# Side-chain preferences of an antibody Fv against a DUF402 domain protein

The target was a DUF402 domain-containing protein from Actinomycetes.

Target sequence: MTRWFRTYWDEEDIWFYFEVDADGWVNRQVELRGPDGIPIVAASLTEWQQAQAAGRLSQYEATYGLTAESPVQEWDGYEPHALTAAEFEDVWNRARRHLRSNH

Starting Fv, with heavy (HC) and light (LC) chains each numbered sequentially: VH: EVQLVESGAEVKKPGSSVKVSCKASGGTFSDYAFSWVRQAPGQGLEWMGGIFPSSGEANYAQKFQGRVTITADRSTSTVYMELSGLRSEDTAVYYCARDYEDSPSSGLALWGRGTLVTVSS VL: QSVLTQPPSASGTPGQRVTISCSGSSSIFNFNAIYWYQQLPGTAPKLLIYRNSNRPSGVPDRFSGSKSGTSASLAISGLRSEDEADYYCATWRHARKAAVFGGGTKLTVL

Predicted starting complex, target first:
Amino acid sequence: MTRWFRTYWDEEDIWFYFEVDADGWVNRQVELRGPDGIPIVAASLTEWQQAQAAGRLSQYEATYGLTAESPVQEWDGYEPHALTAAEFEDVWNRARRHLRSNH
Amino acid sequence: EVQLVESGAEVKKPGSSVKVSCKASGGTFSDYAFSWVRQAPGQGLEWMGGIFPSSGEANYAQKFQGRVTITADRSTSTVYMELSGLRSEDTAVYYCARDYEDSPSSGLALWGRGTLVTVSS
Amino acid sequence: QSVLTQPPSASGTPGQRVTISCSGSSSIFNFNAIYWYQQLPGTAPKLLIYRNSNRPSGVPDRFSGSKSGTSASLAISGLRSEDEADYYCATWRHARKAAVFGGGTKLTVL
Repeated sequence: MTRWFRTYWDEEDIWFYFEVDADGWVNRQVELRGPDGIPIVAASLTEWQQAQAAGRLSQYEATYGLTAESPVQEWDGYEPHALTAAEFEDVWNRARRHLRSNH
Repeated sequence: EVQLVESGAEVKKPGSSVKVSCKASGGTFSDYAFSWVRQAPGQGLEWMGGIFPSSGEANYAQKFQGRVTITADRSTSTVYMELSGLRSEDTAVYYCARDYEDSPSSGLALWGRGTLVTVSS
Repeated sequence: QSVLTQPPSASGTPGQRVTISCSGSSSIFNFNAIYWYQQLPGTAPKLLIYRNSNRPSGVPDRFSGSKSGTSASLAISGLRSEDEADYYCATWRHARKAAVFGGGTKLTVL
């Protein structure tokens, strides 16, 4: 079943927001930097795969970034804070609007 | 066939600046991300920064923030790296490199031969 | 200081399998992929492995990469004298759109 959580990366002052499938893979990811929570990543694995098939990966990654490249069961030392689907969706939509308007 | 051709070797005085060019031939320039990587004699590889020519967005390693400027000229398919306030420890070979599958997450597969910059008084 | 740590040297004999390790913090390894570069003496680096375990076209399958926890490994099977080179791990920190190289490992073939 799909689950949602966030975790803080203090070295970079980034809150990571994750949507994770039953196999532990990240489907969608948002990254907010700094005290103002400026979106820097809002990426979908499905969209990334579509961009790869279309030959538009560089533009996709420059605009939206990447999702994590290993499943969460391989992660170590993170502190998850559970989210509802609605909480994640709100953050996702706000981050996507911000990144689209900036190209 | 895609190639990266860098400008020639340079000898610079301490305190001056250097600007190295990297011309990409034989491909779509704006579809790729470009990086500058240097290597001092007998030392390891050091990423300095990179640029997405499509947007002009440049990103820098913290060590070089404030001293390095990376730009792209899409009309000439050329990326530039300018390093200011040169010191003797900036003596190195400066490489330009481009990503493999038009994705910065695919790694740097296409490299120039490198430009030696020597900083001496 | 490097956020990616490699042993400064490694060695093996022709025909053997050798591994070169790369380690780093969990914050890097959880979210980012590991890359490997080979640098033959006097040449520019060559990409061997990207996104943990993928080989670009033209890299022989005797080179393989893996990542688990906070460690990654480059494995070279069927070691040859021509494999004597410096090997660098690297990561792409997508949050900063920036790369980081490890300190490098000099591989000697005895």

Every structure and binding outcome described here was predicted by computation, and none was measured.

## LC CDR1 and HC CDR2

With serine in place of LC Asn30, predicted binding fell sharply against the starting design, the initial reference. The asparagine had packed on target Trp75 and hydrogen bonded to the backbone of target Asp76, while its own backbone bonded to target Ser70 and Trp75. The mutant could not be placed reliably, so which interaction mattered remained unclear.

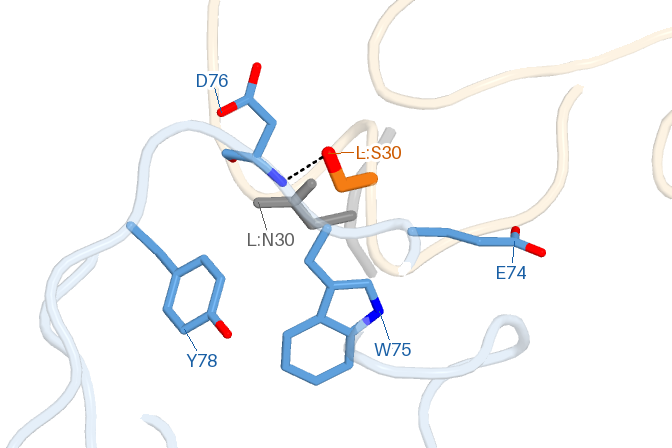
Serine (orange, new) in place of LC Asn30 (gray, old), with target Glu74, Trp75, Asp76 and Tyr78 (blue). The close-ups each come from a single predicted structure, whose polar contacts are dashed; only those that persist from model to model count as bonds in the text.

For valine in place of HC Phe52, the computed outlook was strongly negative. The ring had rested on target Ala62, and without it no dependable pose emerged. A short, branched side chain probably could not cover the same surface.

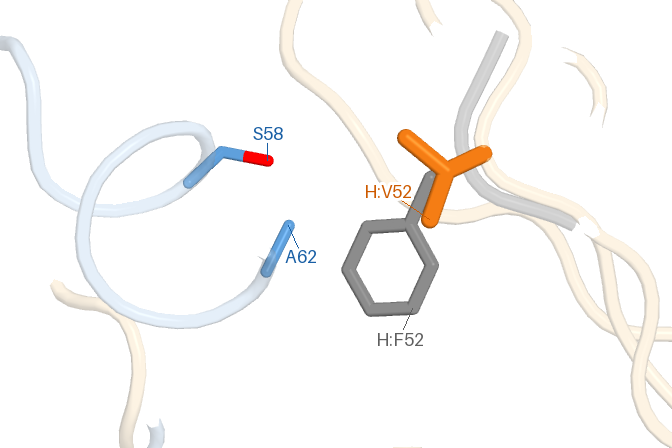
Valine in place of HC Phe52, overlaid on the reference pose, with target Ser58 and Ala62.

A mutant with glycine in place of LC Phe29, proline in place of LC Phe31 and lysine in place of LC Arg96 was predicted to underperform the reference badly. LC Phe29 had only grazed target Ser70, but LC Phe31 had packed against target Phe16, Phe18 and Trp75, and LC Arg96 had formed a salt bridge with target Glu12. Lost aromatic packing was a plausible cause, although the pose was uncertain and no mutation was isolated.

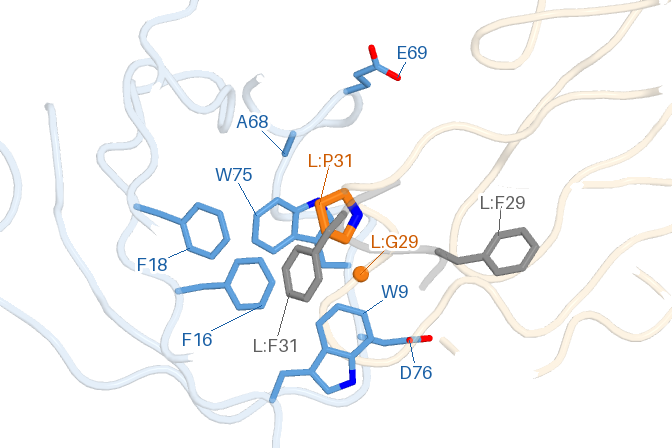
Proline in place of LC Phe31 and glycine in place of LC Phe29, near target Trp9, Phe16, Phe18 and Trp75.

With serine in place of HC Phe52, aspartate in place of HC Ser105 and alanine in place of LC Phe29, modelled binding dropped steeply. No trustworthy complex was obtained. Two rings were gone, and HC Ser105, a hydrogen-bond partner of target Glu61, had become an acid that might repel it. These effects could not be separated.

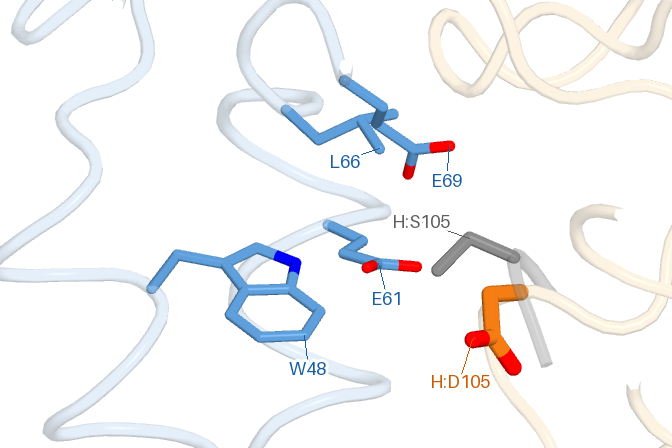
Aspartate in place of HC Ser105, with target Trp48, Glu61, Leu66 and Glu69.

Phenylalanine in place of HC Ser55 had a favorable predicted outlook, and this mutant became the reference. The serine had made no lasting contact, whereas the ring packed on target Ala62, Thr63 and His103. The pose shifted, costing the hydrogen bonds from LC Ser27 to target Glu11 and from LC Asn30 to target Ser70, as well as the packing of LC His94 on target Leu66. The newly covered surface apparently outweighed these losses.

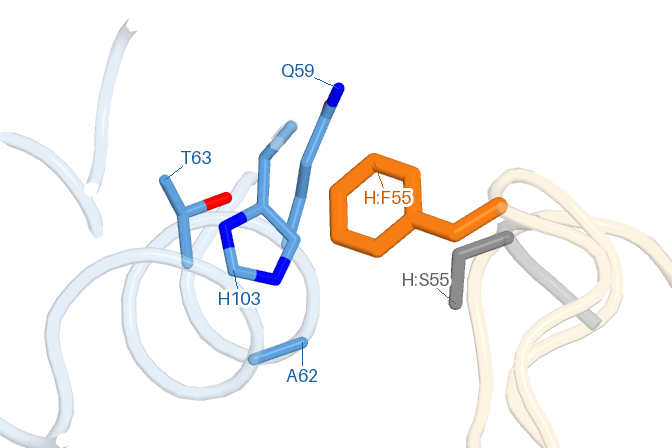
Phenylalanine in place of HC Ser55, with target Gln59, Ala62, Thr63 and His103.

## HC CDR3 and the light-chain margins

The mutant with valine in place of HC Pro104 was predicted to perform much like the reference and was not retained. In the shifted pose the proline had packed on target Leu57, while valine found no stable partner, suggesting that this contact contributed little.

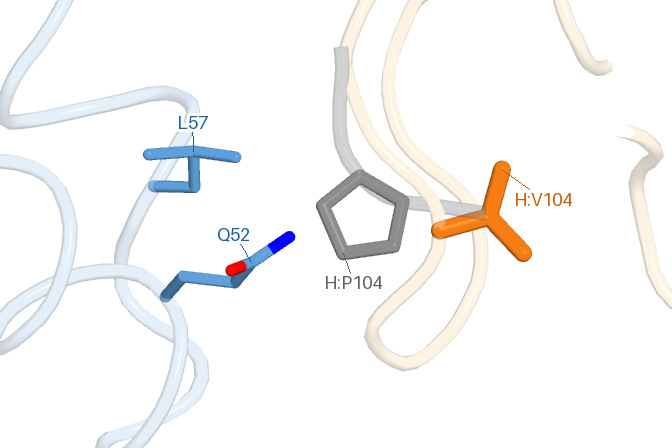
Valine in place of HC Pro104, with target Gln52 and Leu57.

With lysine in place of HC Ser105, arginine in place of LC Ile28 and threonine in place of LC Ala95, predicted binding declined severely. HC Ser105 had bonded to target Glu61, LC Ile28 had brushed target Trp9, and LC Ala95 had lain lightly against target Ile40, Val41, Glu61 and Gly65. All three replacements were larger, so crowding was possible, but the unresolved pose left this untested.

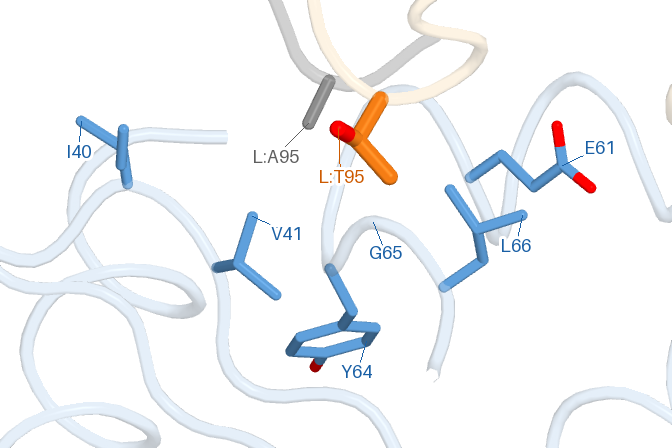
Threonine in place of LC Ala95, overlaid on the reference pose, with target Ile40, Val41, Glu61 and Gly65.

For serine in place of LC Asn52, the computed outlook was roughly neutral, and the reference stood. A marginal contact with target Glu69 disappeared, as did the packing of LC Arg51 on that glutamate. Neither appeared essential.

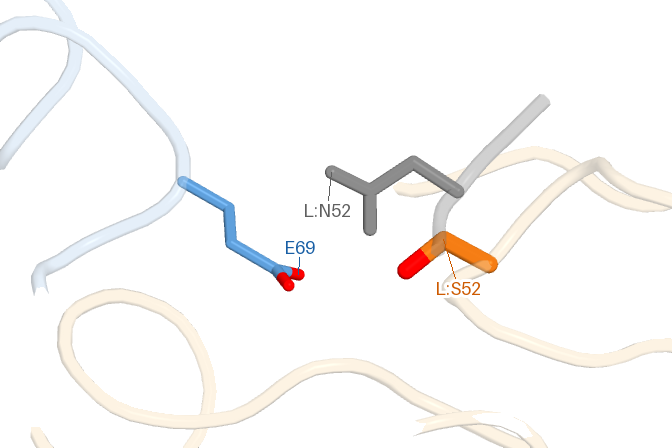
Serine in place of LC Asn52, beside target Glu69.

## The aromatic contacts

Tyrosine in place of HC Phe55 underperformed the reference in the prediction. The ring left target Ala62, Thr63 and His103 and packed on target Gln59 instead. Hydrogen bonds gained from the HC Ser105 backbone to target Glu61 and from LC Ser27 to target Glu11 did not compensate. The added hydroxyl, which is costly to bury without a partner, may have displaced the ring.

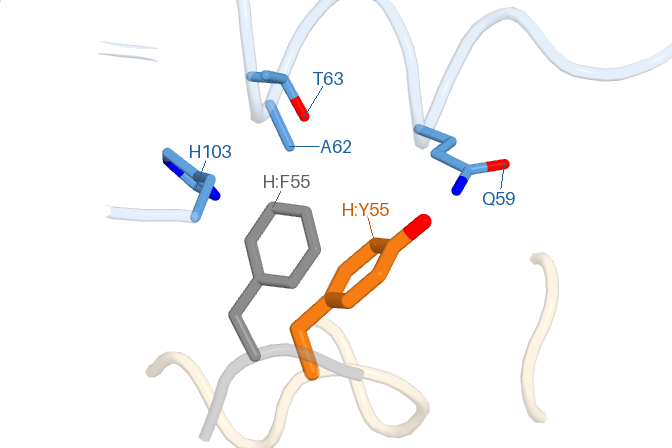
Tyrosine in place of HC Phe55, with target Gln59, Ala62, Thr63 and His103.

With glycine in place of LC Phe31, modelled binding fell. The ring had nestled among target Thr7, Trp9, Phe16, Phe18 and Trp75, whereas glycine offered only backbone hydrogen bonds to target Glu69 and Ser70. These seemed a poor exchange for burying a ring in a largely aromatic patch.

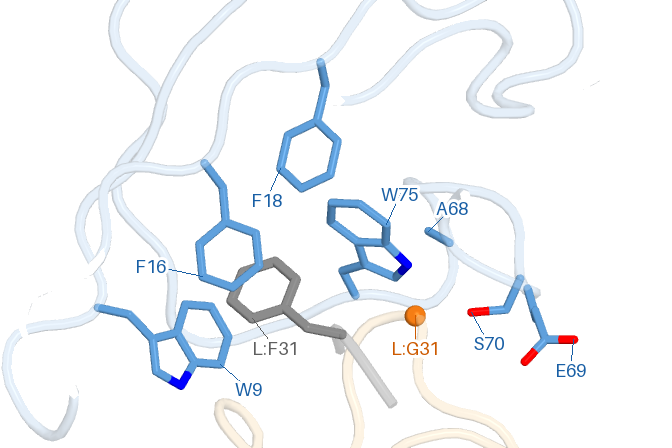
Glycine in place of LC Phe31, with target Trp9, Phe16, Phe18, Glu69, Ser70 and Trp75.

The predicted outlook was very poor for valine in place of HC Phe52, asparagine in place of LC Ser27 and leucine in place of LC Asn30. HC Phe52 had covered target Ser58, Gln59 and Ala62, LC Ser27 had touched target Trp9, and LC Asn30 had engaged target Trp75 and Asp76. No credible pose was found. Leucine lacks a side-chain hydrogen-bond donor, but the valine alone had been damaging earlier and might have sufficed.

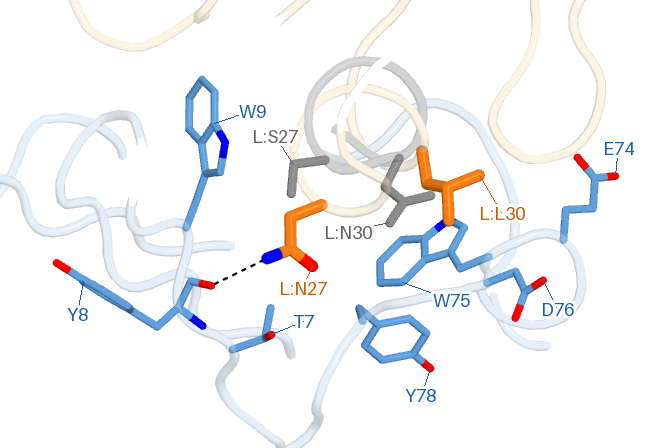
Leucine in place of LC Asn30 and asparagine in place of LC Ser27, near target Trp9, Trp75 and Asp76.

## The CDR3 loops and their neighbors

A mutant with asparagine in place of HC Asp31, serine in place of HC Pro104 and leucine in place of LC Arg96 was predicted to outperform the reference, and replaced it with all three mutations kept. Where the aspartate had only skimmed the surface, HC Asn31 packed on target Gln59 and bonded through its backbone to target Ser58. HC Ser104 gave up the contact with target Leu57, but HC Tyr100 gained packing on target Leu57 and Ser58, and HC Tyr32 on the latter. LC position 96 exchanged a faint contact with target Ile40 for one with target Arg33. Closer heavy-chain packing and less positive charge near that arginine could both have helped, though no single mutation could be credited.

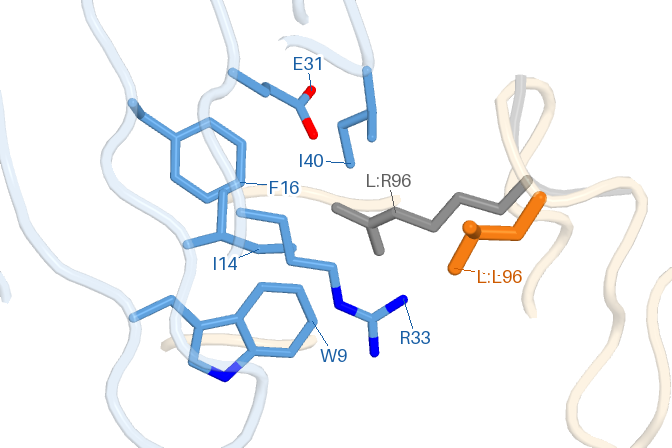
Leucine in place of LC Arg96, with target Ile14, Glu31, Arg33 and Ile40.

With serine in place of HC Phe55, proline in place of HC Tyr100 and leucine in place of LC Ile34, computed binding fell far below the reference. HC Ser55 kept only a trace of contact with target His103. HC Pro100 lost the tyrosine's packing on target Leu57, Ser58 and Glu61 and its hydrogen bond to the glutamate, while LC position 34 remained without steady contact. Removing both rings probably outweighed gains such as a salt bridge from LC Arg51 to target Glu61.

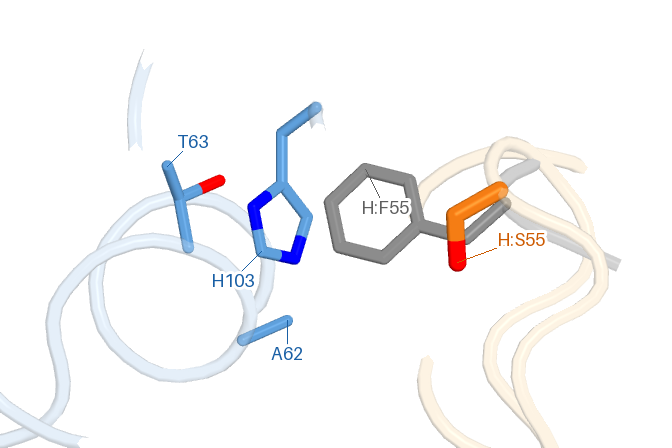
Serine in place of HC Phe55, with target Ala62, Thr63 and His103.

For phenylalanine in place of HC Tyr32, histidine in place of LC Arg93 and arginine in place of LC Leu96, the modelled outlook was markedly negative. HC Phe32 scarcely reached target Ser58, and LC His93 packed on target Trp9 and Glu12 instead of forming the arginine's salt bridge with target Glu31. LC Arg96 paired with target Glu12, but HC Tyr100 lost its hydrogen bond and much of its packing. New light-chain contacts seemingly came at the heavy chain's expense.

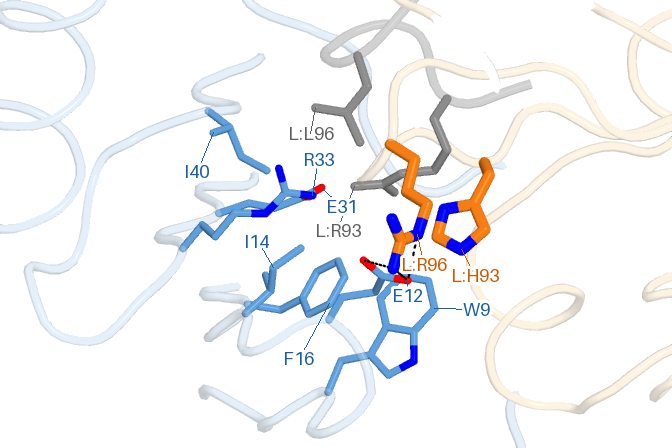
Histidine in place of LC Arg93 and arginine in place of LC Leu96, with target Trp9, Glu12, Glu31 and Arg33.

The mutant with leucine in place of HC Phe55, arginine in place of HC Asp99 and leucine in place of LC Arg93 was predicted to trail the reference by a wide margin. HC Leu55 reached only target Ala62. The hydrogen bond from HC Asp99 to target Ser58 and the salt bridge from LC Arg93 to target Glu31 both vanished. The pose moved, and HC Tyr32 and HC Tyr100 lost their packing on target Ser58. Any of these losses could have contributed.

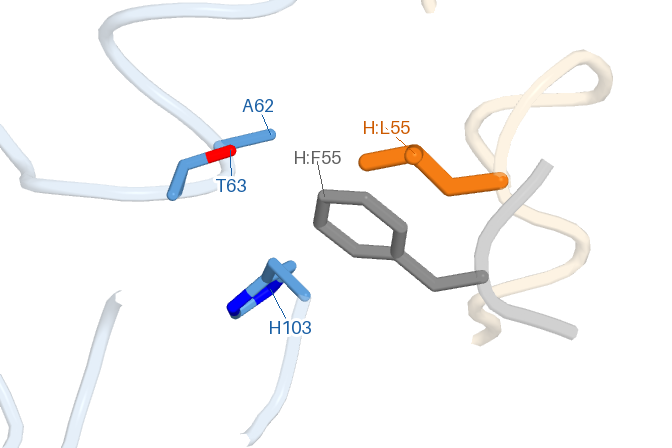
Leucine in place of HC Phe55, with target Ala62, Thr63 and His103.

With asparagine in place of HC Asp99, serine in place of LC Asn30 and aspartate in place of LC His94, predicted binding fell heavily. HC Asn99 lost the bond to target Ser58, and LC Asp94 stayed on target Leu66 but left target Glu61, perhaps through charge repulsion. Despite new bonds from HC Ser103 and HC Ser104 to that glutamate, HC Tyr32, HC Phe55 and HC Tyr100 all lost packing. LC Ser30 preserved the contacts with target Trp75 and Asp76, so simple contact loss did not explain its earlier effect.

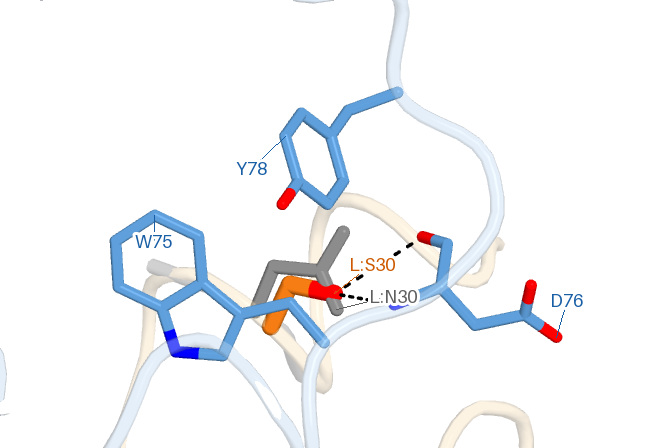
Serine in place of LC Asn30, with target Trp75, Asp76 and Tyr78.

## The interface as a whole

The best design carried HC Asn31, HC Phe55, HC Ser104 and LC Leu96. It had a confidently modelled interface and was predicted to bind far better than the starting design.

Final sequences: VH: EVQLVESGAEVKKPGSSVKVSCKASGGTFSNYAFSWVRQAPGQGLEWMGGIFPSFGEANYAQKFQGRVTITADRSTSTVYMELSGLRSEDTAVYYCARDYEDSSSSGLALWGRGTLVTVSS VL: QSVLTQPPSASGTPGQRVTISCSGSSSIFNFNAIYWYQQLPGTAPKLLIYRNSNRPSGVPDRFSGSKSGTSASLAISGLRSEDEADYYCATWRHALKAAVFGGGTKLTVL

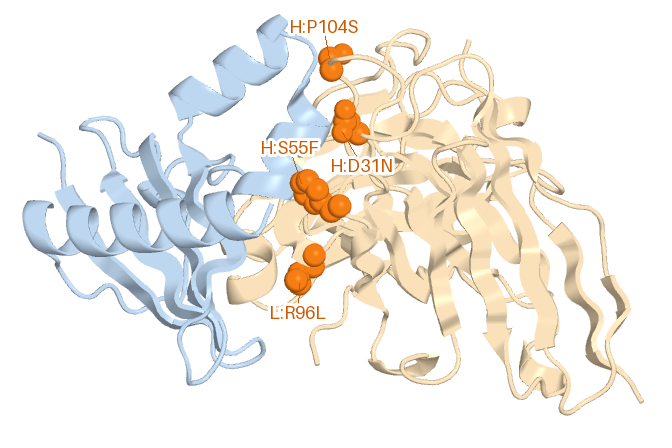
The final complex, with the target pale blue, the binder pale orange and side chains differing from the start as orange spheres.

The predictions favored aromatic packing on two target surfaces. The patch around target Trp9, Phe16, Phe18 and Trp75 suited phenylalanine at LC position 31, with asparagine beside it at LC position 30. The helical surface around target Ser58, Ala62 and Thr63 suited phenylalanines at HC positions 52 and 55, where even tyrosine was inferior at the latter.

Evidence from combined mutations, which was less decisive, favored HC Tyr32, HC Asp99 and HC Tyr100 around target Leu57, Ser58 and Glu61, LC Arg93 opposite target Glu31, and neutral residues at HC position 31 and LC position 96. HC position 104 and LC position 52 tolerated the substitutions tried. The predictions argued against shrinking the interface rings, trading their packing for scattered hydrogen bonds and, more tentatively, placing acids near target Glu61.